# Antibody mutations against a T9SS type A sorting domain-containing protein

The target was a T9SS type A sorting domain-containing protein from Bacteroidota.

Target sequence: MANPLNQIKVFPNPATDVLNVDLGPSVSSEFTIQLISLQGSILGEWKIIGNRKQIFLPSSVTNGIYFVALRSKDHTFYHKVIITH

Starting antibody Fv, numbered sequentially along each chain: VH: DVQLQESGPSLVKPSQTLSLTCSVTGDSVSSGDWSWIRKFPGNRLEYMGYVFYDGGTYYNPSLKSRISITRDTSKNQYYLDLNSVTTEDTATYYCANNQAGYWGQGTLVTVSA VL: DIVLTQSPATLSVTPGNSVSLSCRASQSVRSFLHWYQQKSHESPRLLIKYADTRASGIPSRFRGRGRGTRFRLSINSVETEDFGMYFCQQDYQILHTFGGGTKLEIK

Folding the sequences together gives this model.
Amino acid sequence: MANPLNQIKVFPNPATDVLNVDLGPSVSSEFTIQLISLQGSILGEWKIIGNRKQIFLPSSVTNGIYFVALRSKDHTFYHKVIITH
Amino acid sequence: DVQLQESGPSLVKPSQTLSLTCSVTGDSVSSGDWSWIRKFPGNRLEYMGYVFYDGGTYYNPSLKSRISITRDTSKNQYYLDLNSVTTEDTATYYCANNQAGYWGQGTLVTVSA
Amino acid sequence: DIVLTQSPATLSVTPGNSVSLSCRASQSVRSFLHWYQQKSHESPRLLIKYADTRASGIPSRFRGRGRGTRFRLSINSVETEDFGMYFCQQDYQILHTFGGGTKLEIK
Repeated sequence: MANPLNQIKVFPNPATDVLNVDLGPSVSSEFTIQLISLQGSILGEWKIIGNRKQIFLPSSVTNGIYFVALRSKDHTFYHKVIITH
Repeated sequence: DVQLQESGPSLVKPSQTLSLTCSVTGDSVSSGDWSWIRKFPGNRLEYMGYVFYDGGTYYNPSLKSRISITRDTSKNQYYLDLNSVTTEDTATYYCANNQAGYWGQGTLVTVSA
Repeated sequence: DIVLTQSPATLSVTPGNSVSLSCRASQSVRSFLHWYQQKSHESPRLLIKYADTRASGIPSRFRGRGRGTRFRLSINSVETEDFGMYFCQQDYQILHTFGGGTKLEIK
């Protein structure tokens, strides 16, 4: 897989109850998305098949700073997200 | 070809701030996730924290009140500040990309009165 | 935190023999387990990424296997340049952790 970090988008940021992940048009790998608390706990996990996924945030997600890990078999990327309701 | 190089003092007194610079060539600091890693006497390795491609940071909870990682994309550098050091912070400090395929040469920092 | 336990702590081997190094995780890291070599006065060198994939330029005598909590690094026909420290490292959690290392030394 090409590694096009500047094509990966996680939005909106800040988010309220939905996160969108767009990996760009050249993604050929399955990705796993993890939502991670500021303390490092994995709060949710989703698979992307294709290049886009909409995530409905779990009820345990309150206002604050979170991390999104985008993982394939070859790479992991992190993105900071801010949740505000 | 990506190269990283640490620079900074080799001796720091207790209670002072340890400040290190990582100079990156062959890739842009804004195009990757970057880490600081240290190796204690006795061969224990510890991730200290990361700066992500979007400018966000994550810090090892054992260090969170003392650590700051920043970057300067115009100089293609990122930095470590570790406040209030003690002799237990004596270690070899490495910068590395977050997938850890590229490491700096390491710099030994001794904390001594 | 995910604790990685490496065994043995020290492994003495005659060049030409084969060895296997162990890394056990305190909880599943799936395939997000990597192996590094560090020789005296050098920086760590990535050997195996994602449990079983050799990094660029790594000789085929190095082979990784495992998933979940149990991982092994095999070195077939150890060469004199292979002596040094070997570390496993996980990046399944955002707080990446290393194992305590195995020293590979000449018998």

All structures and binding effects were model predictions, and experiments might show otherwise.

## Heavy CDR-H1 and CDR-H2

It would seem that heavy S30T left predicted affinity higher, and this design became the template, the running best on which further mutations were made. The CDR-H1 serine had no steady target contact, and threonine only grazed target N6. Heavy F52 gained packing against target H79, so the effect may have been indirect.

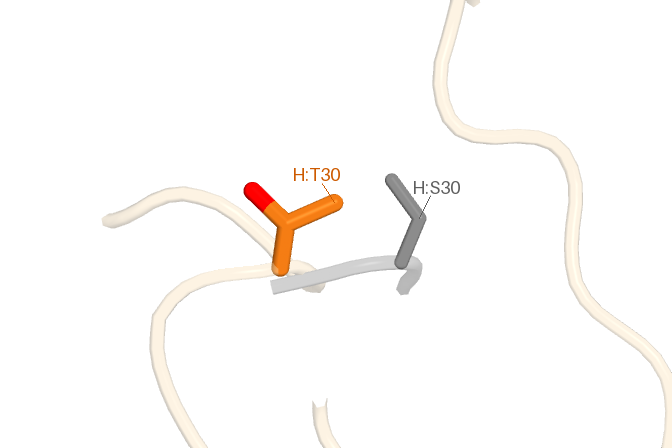
Heavy S30T, with no target residue near enough to draw; close-ups show old side chains in gray, new ones in orange and target residues in blue. These views use one predicted model apiece and draw its polar contacts as dashes; the text goes by what most predictions agree on, which may be fewer bonds.

For heavy Y53E + heavy Y58H + light F32Y, the call was a large drop in predicted binding. Heavy Y53, in CDR-H2, had packed against target L5, I8 and F77 and hydrogen-bonded to H79, whereas glutamate merely brushed them. The other new residues kept their predecessors' contacts. A carboxylate facing this largely nonpolar patch was the likeliest cause, and the template was retained.

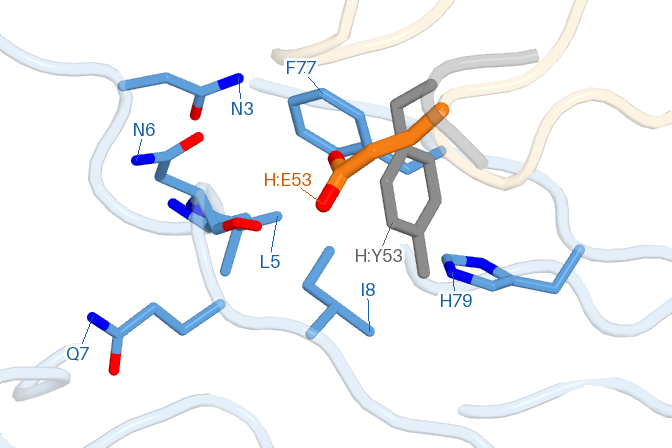
Heavy Y53E near target L5, I8, F77 and H79.

Heavy Y53H + light F32Y amounted to a predicted improvement, and both were carried forward. Histidine packed against target F77 and H79 and kept the hydrogen bond to H79, while light Y32, in CDR-L1, lay against target R71 as phenylalanine had. Heavy D54 lost its hydrogen bond to target H79, as it also had in the preceding design. A compact polar ring seemed to suit heavy position 53, though the credit could not be divided.

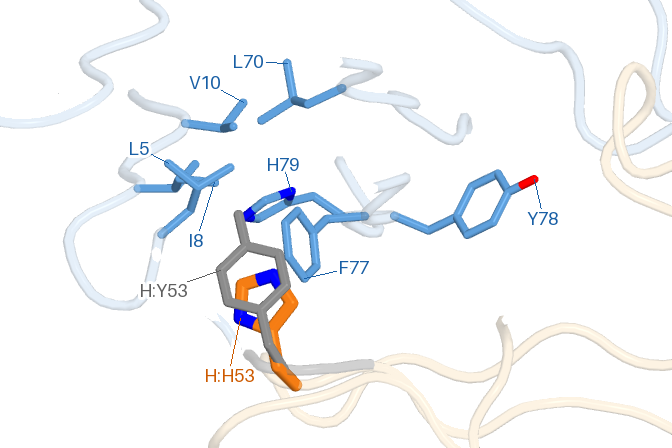
Heavy Y53H near target L5, F77, Y78 and H79.

Heavy D27G + heavy H53D + light I94S appeared to leave predicted affinity far lower, and the template stood. The model could not place this antibody reliably, so only the former contacts offered clues. Heavy D27 had no steady ones, but light I94, in CDR-L3, had packed against target I36, F67 and Y78. Serine would cover little of that hydrophobic surface, and aspartate again replaced the ring at heavy position 53 with an acid.

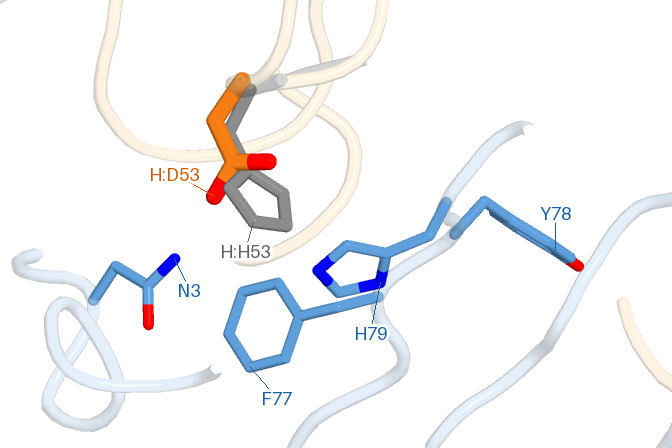
Heavy H53D, laid onto the earlier design's pose, near target F77, Y78 and H79.

## The light-chain loops and the surface around target Y78

The call for heavy T57I + light Y50F was that predicted binding rose, making this the template. Heavy position 57 remained peripheral, just reaching target F67. Light F50, in CDR-L2, packed against target K73 as tyrosine had, suggesting that the hydroxyl was dispensable. Light T53 gained packing and a hydrogen bond with target K73, and heavy H53 bonded to the target Y78 backbone, although heavy F52 left target H79. The benefit may have come through these neighbors.

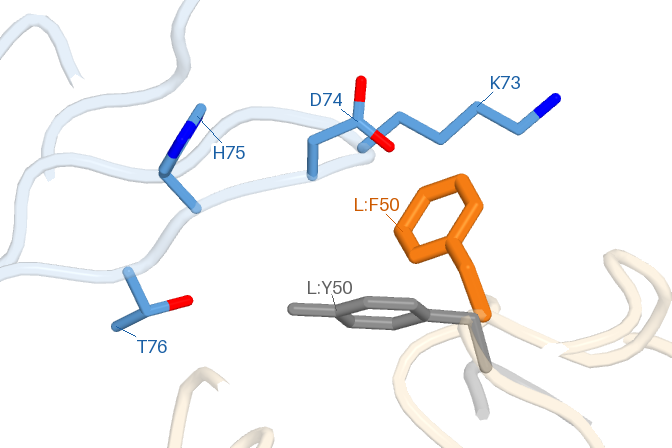
Light Y50F near target K73, D74, H75 and T76.

Light Y92F was a predicted setback and was discarded. In CDR-L3, phenylalanine preserved the packing against target I42 and the backbone hydrogen bond to target R71, but lost the hydrogen bond to target E45. Since only a hydroxyl had been removed, a donor for that carboxylate probably mattered.

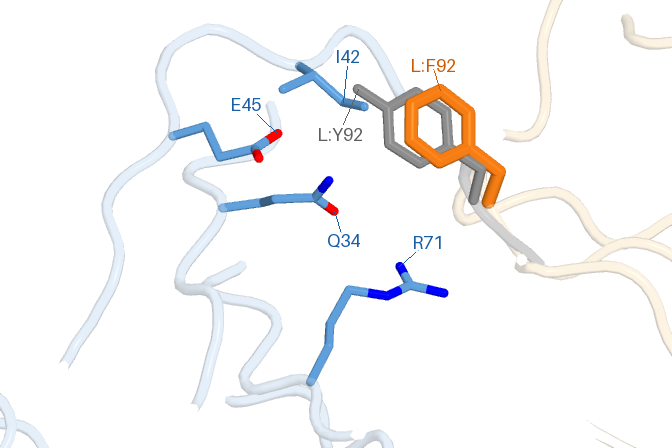
Light Y92F near target I42, E45 and R71.

It would seem that heavy F52M left modelled affinity much lower, so phenylalanine stayed. Methionine still packed against target F67 and Y78, and heavy Y50 also met Y78, but light T53 lost its hold on target K73. A flexible chain may have fitted the target's aromatic rings less well than a flat, rigid ring.

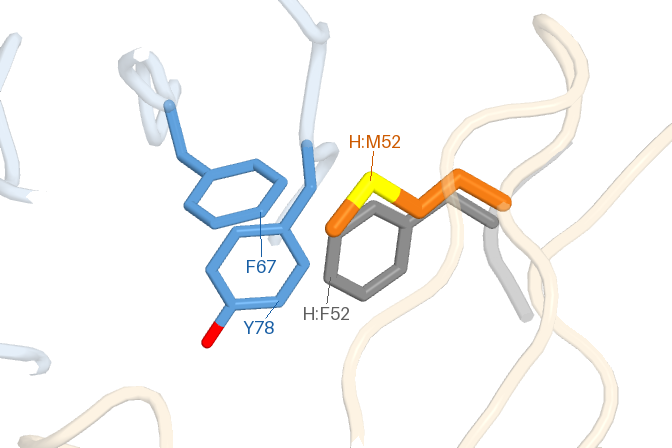
Heavy F52M beside target F67 and Y78.

For heavy D33G + heavy Q99L, predicted binding was sharply down, and neither was kept. Heavy D33, in CDR-H1, had hydrogen-bonded to the backbone of target Y78, and heavy Q99, in CDR-H3, to that of target T76. Neither glycine nor leucine has a side chain able to do this. Both bonds vanished, plausibly leaving polar groups on the target strand unsatisfied.

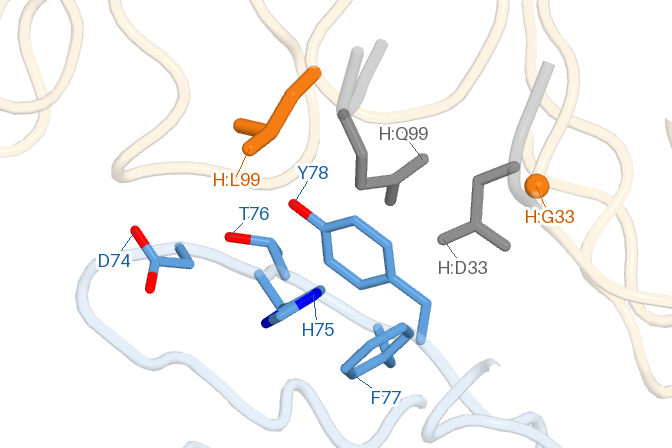
Heavy Q99L and heavy D33G along target T76, F77 and Y78.

## Residues behind the interface

Heavy V29I + heavy A100G + light L33F represented a computed improvement and became the template. None of these positions, in CDR-H1, CDR-H3 and CDR-L1 respectively, had steady target contact before or after. Heavy Y58 gained packing against target G40, and heavy Q99 moved its hydrogen bond from the backbone of target T76 to that of D74. The loops may have settled differently, but no single mutation could be credited.

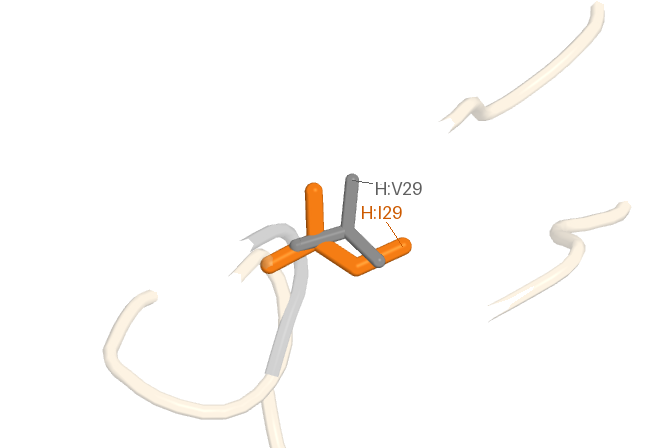
Heavy V29I, with no target residue near enough to draw.

## Heavy CDR-H2 at target F67 to K80

Heavy D54S appeared to leave predicted affinity far lower and was dropped. Aspartate had packed against target H79 and hydrogen-bonded to the backbone of target K80, while the shorter, neutral serine only skimmed target Y78 and H79. Heavy H53, Y58 and Q99 also lost contacts, suggesting that the aspartate helped seat the heavy chain as a whole.

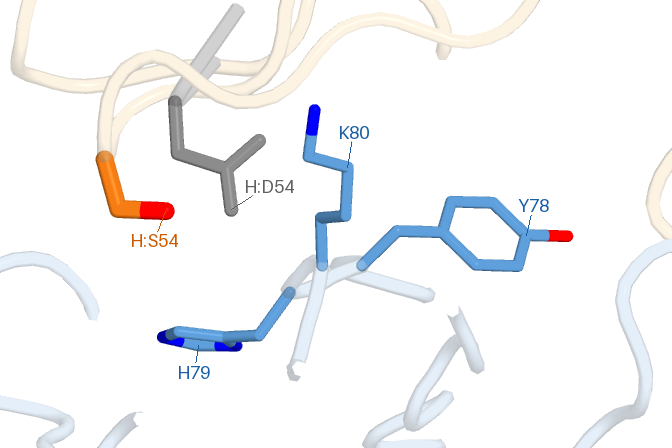
Heavy D54S near target Y78, H79 and K80.

The call for heavy F52Y + heavy H53R was a steep fall in predicted binding, leaving the template unchanged. No dependable complex emerged. Tyrosine added a hydroxyl where phenylalanine had met target F67 and Y78, and arginine put a long, charged chain where histidine had fitted against target L5, F77 and H79. Either might have been hard to accommodate.

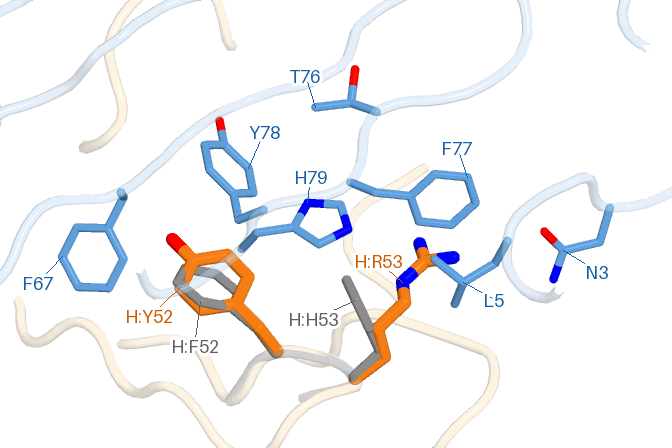
Heavy H53R and heavy F52Y, laid onto the earlier design's pose, near target F67, F77, Y78 and H79.

Heavy D54P + heavy Y58V was a major predicted setback, also set aside without a trustworthy pose. Proline could not supply the aspartate's hydrogen bond to target K80 and might have distorted the loop. Valine offered much less surface than the ring that had covered target G40 and F67.

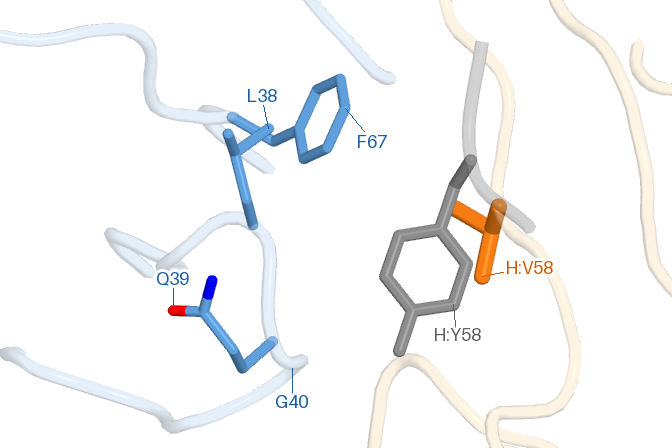
Heavy Y58V near target Q39, G40 and F67.

## The flanks at target N3, E45 and R71

It would seem that heavy S31R + light Y92R left predicted affinity about where it was, and the template was kept. Heavy R31, in CDR-H1, retained the backbone hydrogen bond to target N3 and added a bond to N6. Light R92 formed a salt bridge with target E45 but gave up packing against I42 and E45, and light H96 lost its hydrogen bond to target Y78. Gains and losses may have cancelled.

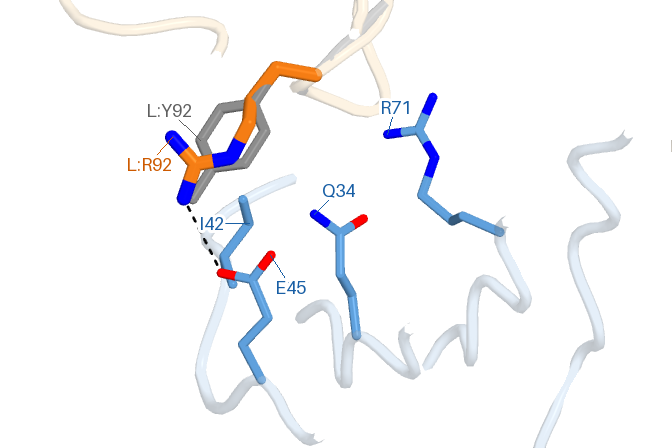
Light Y92R near target I42, E45 and R71.

For heavy H53Y + light Y32F, which restored the starting residues, modelled binding was far down, and the template stood. Heavy Y53 retained the packing and the hydrogen bond to target H79, but not the bond to the target Y78 backbone. Light F32 still lay against target R71. Heavy S31 and light H96 lost their bonds to target N3 and Y78, so the bulkier heavy-chain ring may have shifted the fit, although the missing light-chain hydroxyl could also have contributed.

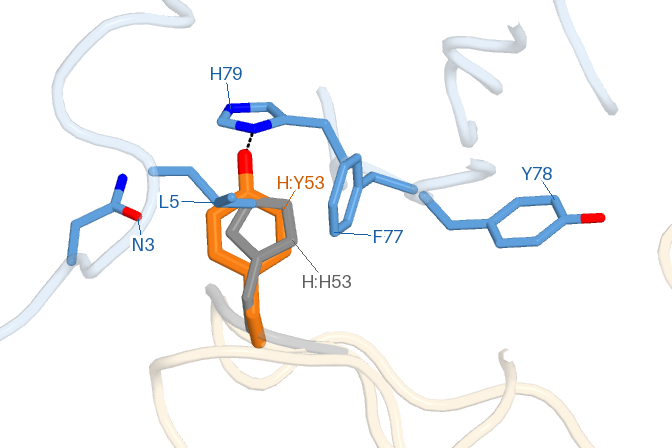
Heavy H53Y near target L5, F77, Y78 and H79.

Heavy F52V + light Y32Q amounted to a large predicted setback and was not adopted. Valine still touched target F67 and Y78, and glutamine packed against target R71 while adding a hydrogen bond to T76. However, heavy D33 and Q99 lost their bonds to the target backbone. The new polar contact apparently did not compensate for removing the aromatic rings.

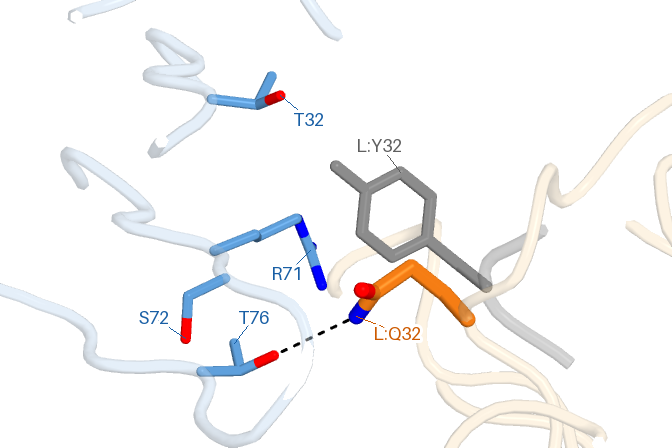
Light Y32Q near target R71, S72 and T76.

## Heavy position 58 and the surroundings of target R71

Heavy Y58F appeared to leave predicted affinity essentially unchanged, so tyrosine remained. Phenylalanine kept the packing against target G40 and F67 and extended it to Q39. The hydroxyl therefore seemed to contribute little at this CDR-H2 position.

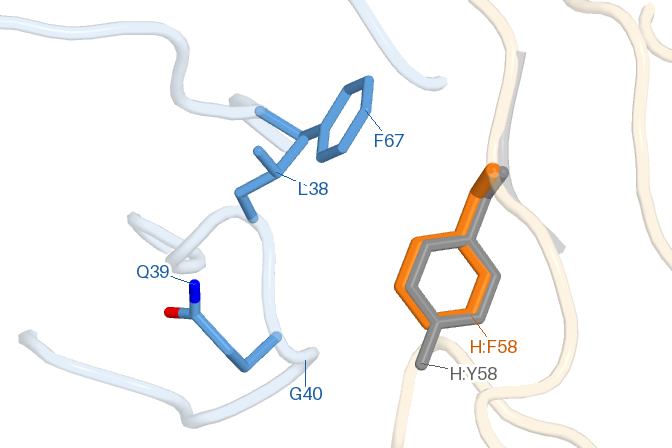
Heavy Y58F near target Q39, G40 and F67.

The call for heavy D54M + light Y32D was much weaker predicted binding, and both were rejected. Light D32 exchanged packing against target R71 for a salt bridge. Heavy M54, however, lost the bond to the target K80 backbone and scarcely reached H79, while heavy S31, H53 and Y58 lost contacts. The resemblance to heavy D54S suggested that removing the aspartate was costly, which obscured the value of the salt bridge.

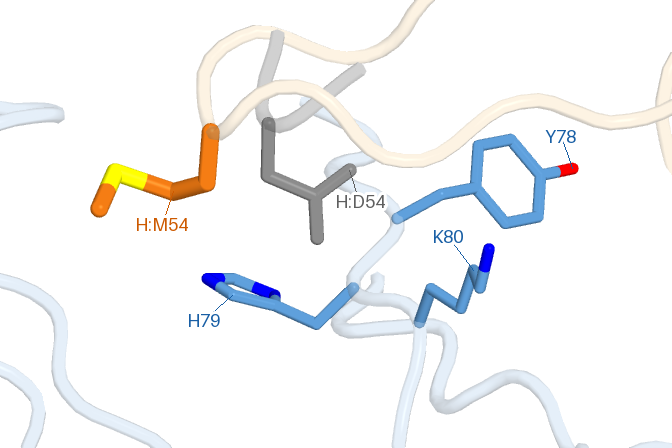
Heavy D54M near target Y78, H79 and K80.

Light Y32R + light T53E was a severe predicted setback, and the template was retained. Light R32 hydrogen-bonded to target T76 and the S72 backbone, but placed a positive charge beside target R71. Light E53, replacing a threonine that had only grazed target K73, sat near the like-charged target D74, which lost its bonds with light K49 and heavy Q99. Repulsion probably outweighed the new hydrogen bonds.

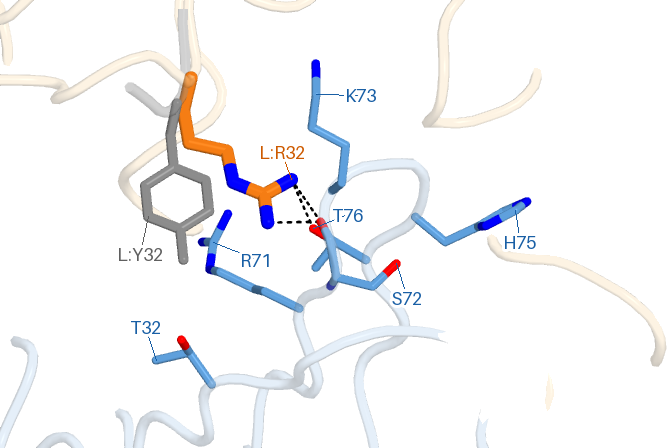
Light Y32R near target R71, S72 and T76.

## The interface as a whole

The best design was the template established by heavy V29I + heavy A100G + light L33F, which also carried heavy S30T, Y53H and T57I and light F32Y and Y50F. It was predicted to bind far better than the starting antibody, with a confidently modelled interface.

Final sequence: VH: DVQLQESGPSLVKPSQTLSLTCSVTGDSITSGDWSWIRKFPGNRLEYMGYVFHDGGIYYNPSLKSRISITRDTSKNQYYLDLNSVTTEDTATYYCANNQGGYWGQGTLVTVSA VL: DIVLTQSPATLSVTPGNSVSLSCRASQSVRSYFHWYQQKSHESPRLLIKFADTRASGIPSRFRGRGRGTRFRLSINSVETEDFGMYFCQQDYQILHTFGGGTKLEIK

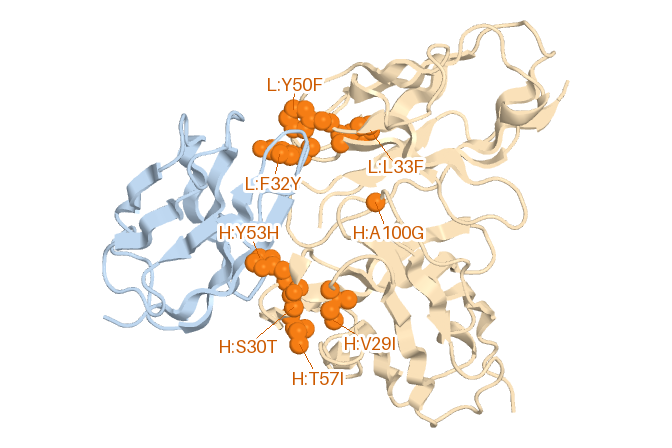
The final complex, with the target pale blue, the antibody pale orange and side chains that differ from the start as orange spheres.

The predictions favored nonpolar coverage of target F67 and Y78, supplied by phenylalanine at heavy 52, tyrosine or phenylalanine at heavy 58, and isoleucine at light 94. Around this patch they favored side chains that hydrogen-bonded to the target backbone from D74 to K80: heavy D33, H53, D54 and Q99. The evidence was most direct for heavy F52 and D54, where single mutations each caused a large predicted loss.

On the light chain, the predictions favored rings at positions 32 and 50 against target R71 and K73, and a hydrogen-bond donor at position 92 for target E45. Salt bridges from light R30, K49 and D91 to target E45, D74 and R71 completed the modelled interface, although these positions were never varied.

The predictions argued against charged residues at heavy 53, nonaromatic residues at heavy 52, removal of the side chains that bonded to the target backbone, and like charges beside target R71 or D74, with the caution that many of these mutations were tested only in combination. They favored preserving those central contacts while making modest changes in the surrounding loops.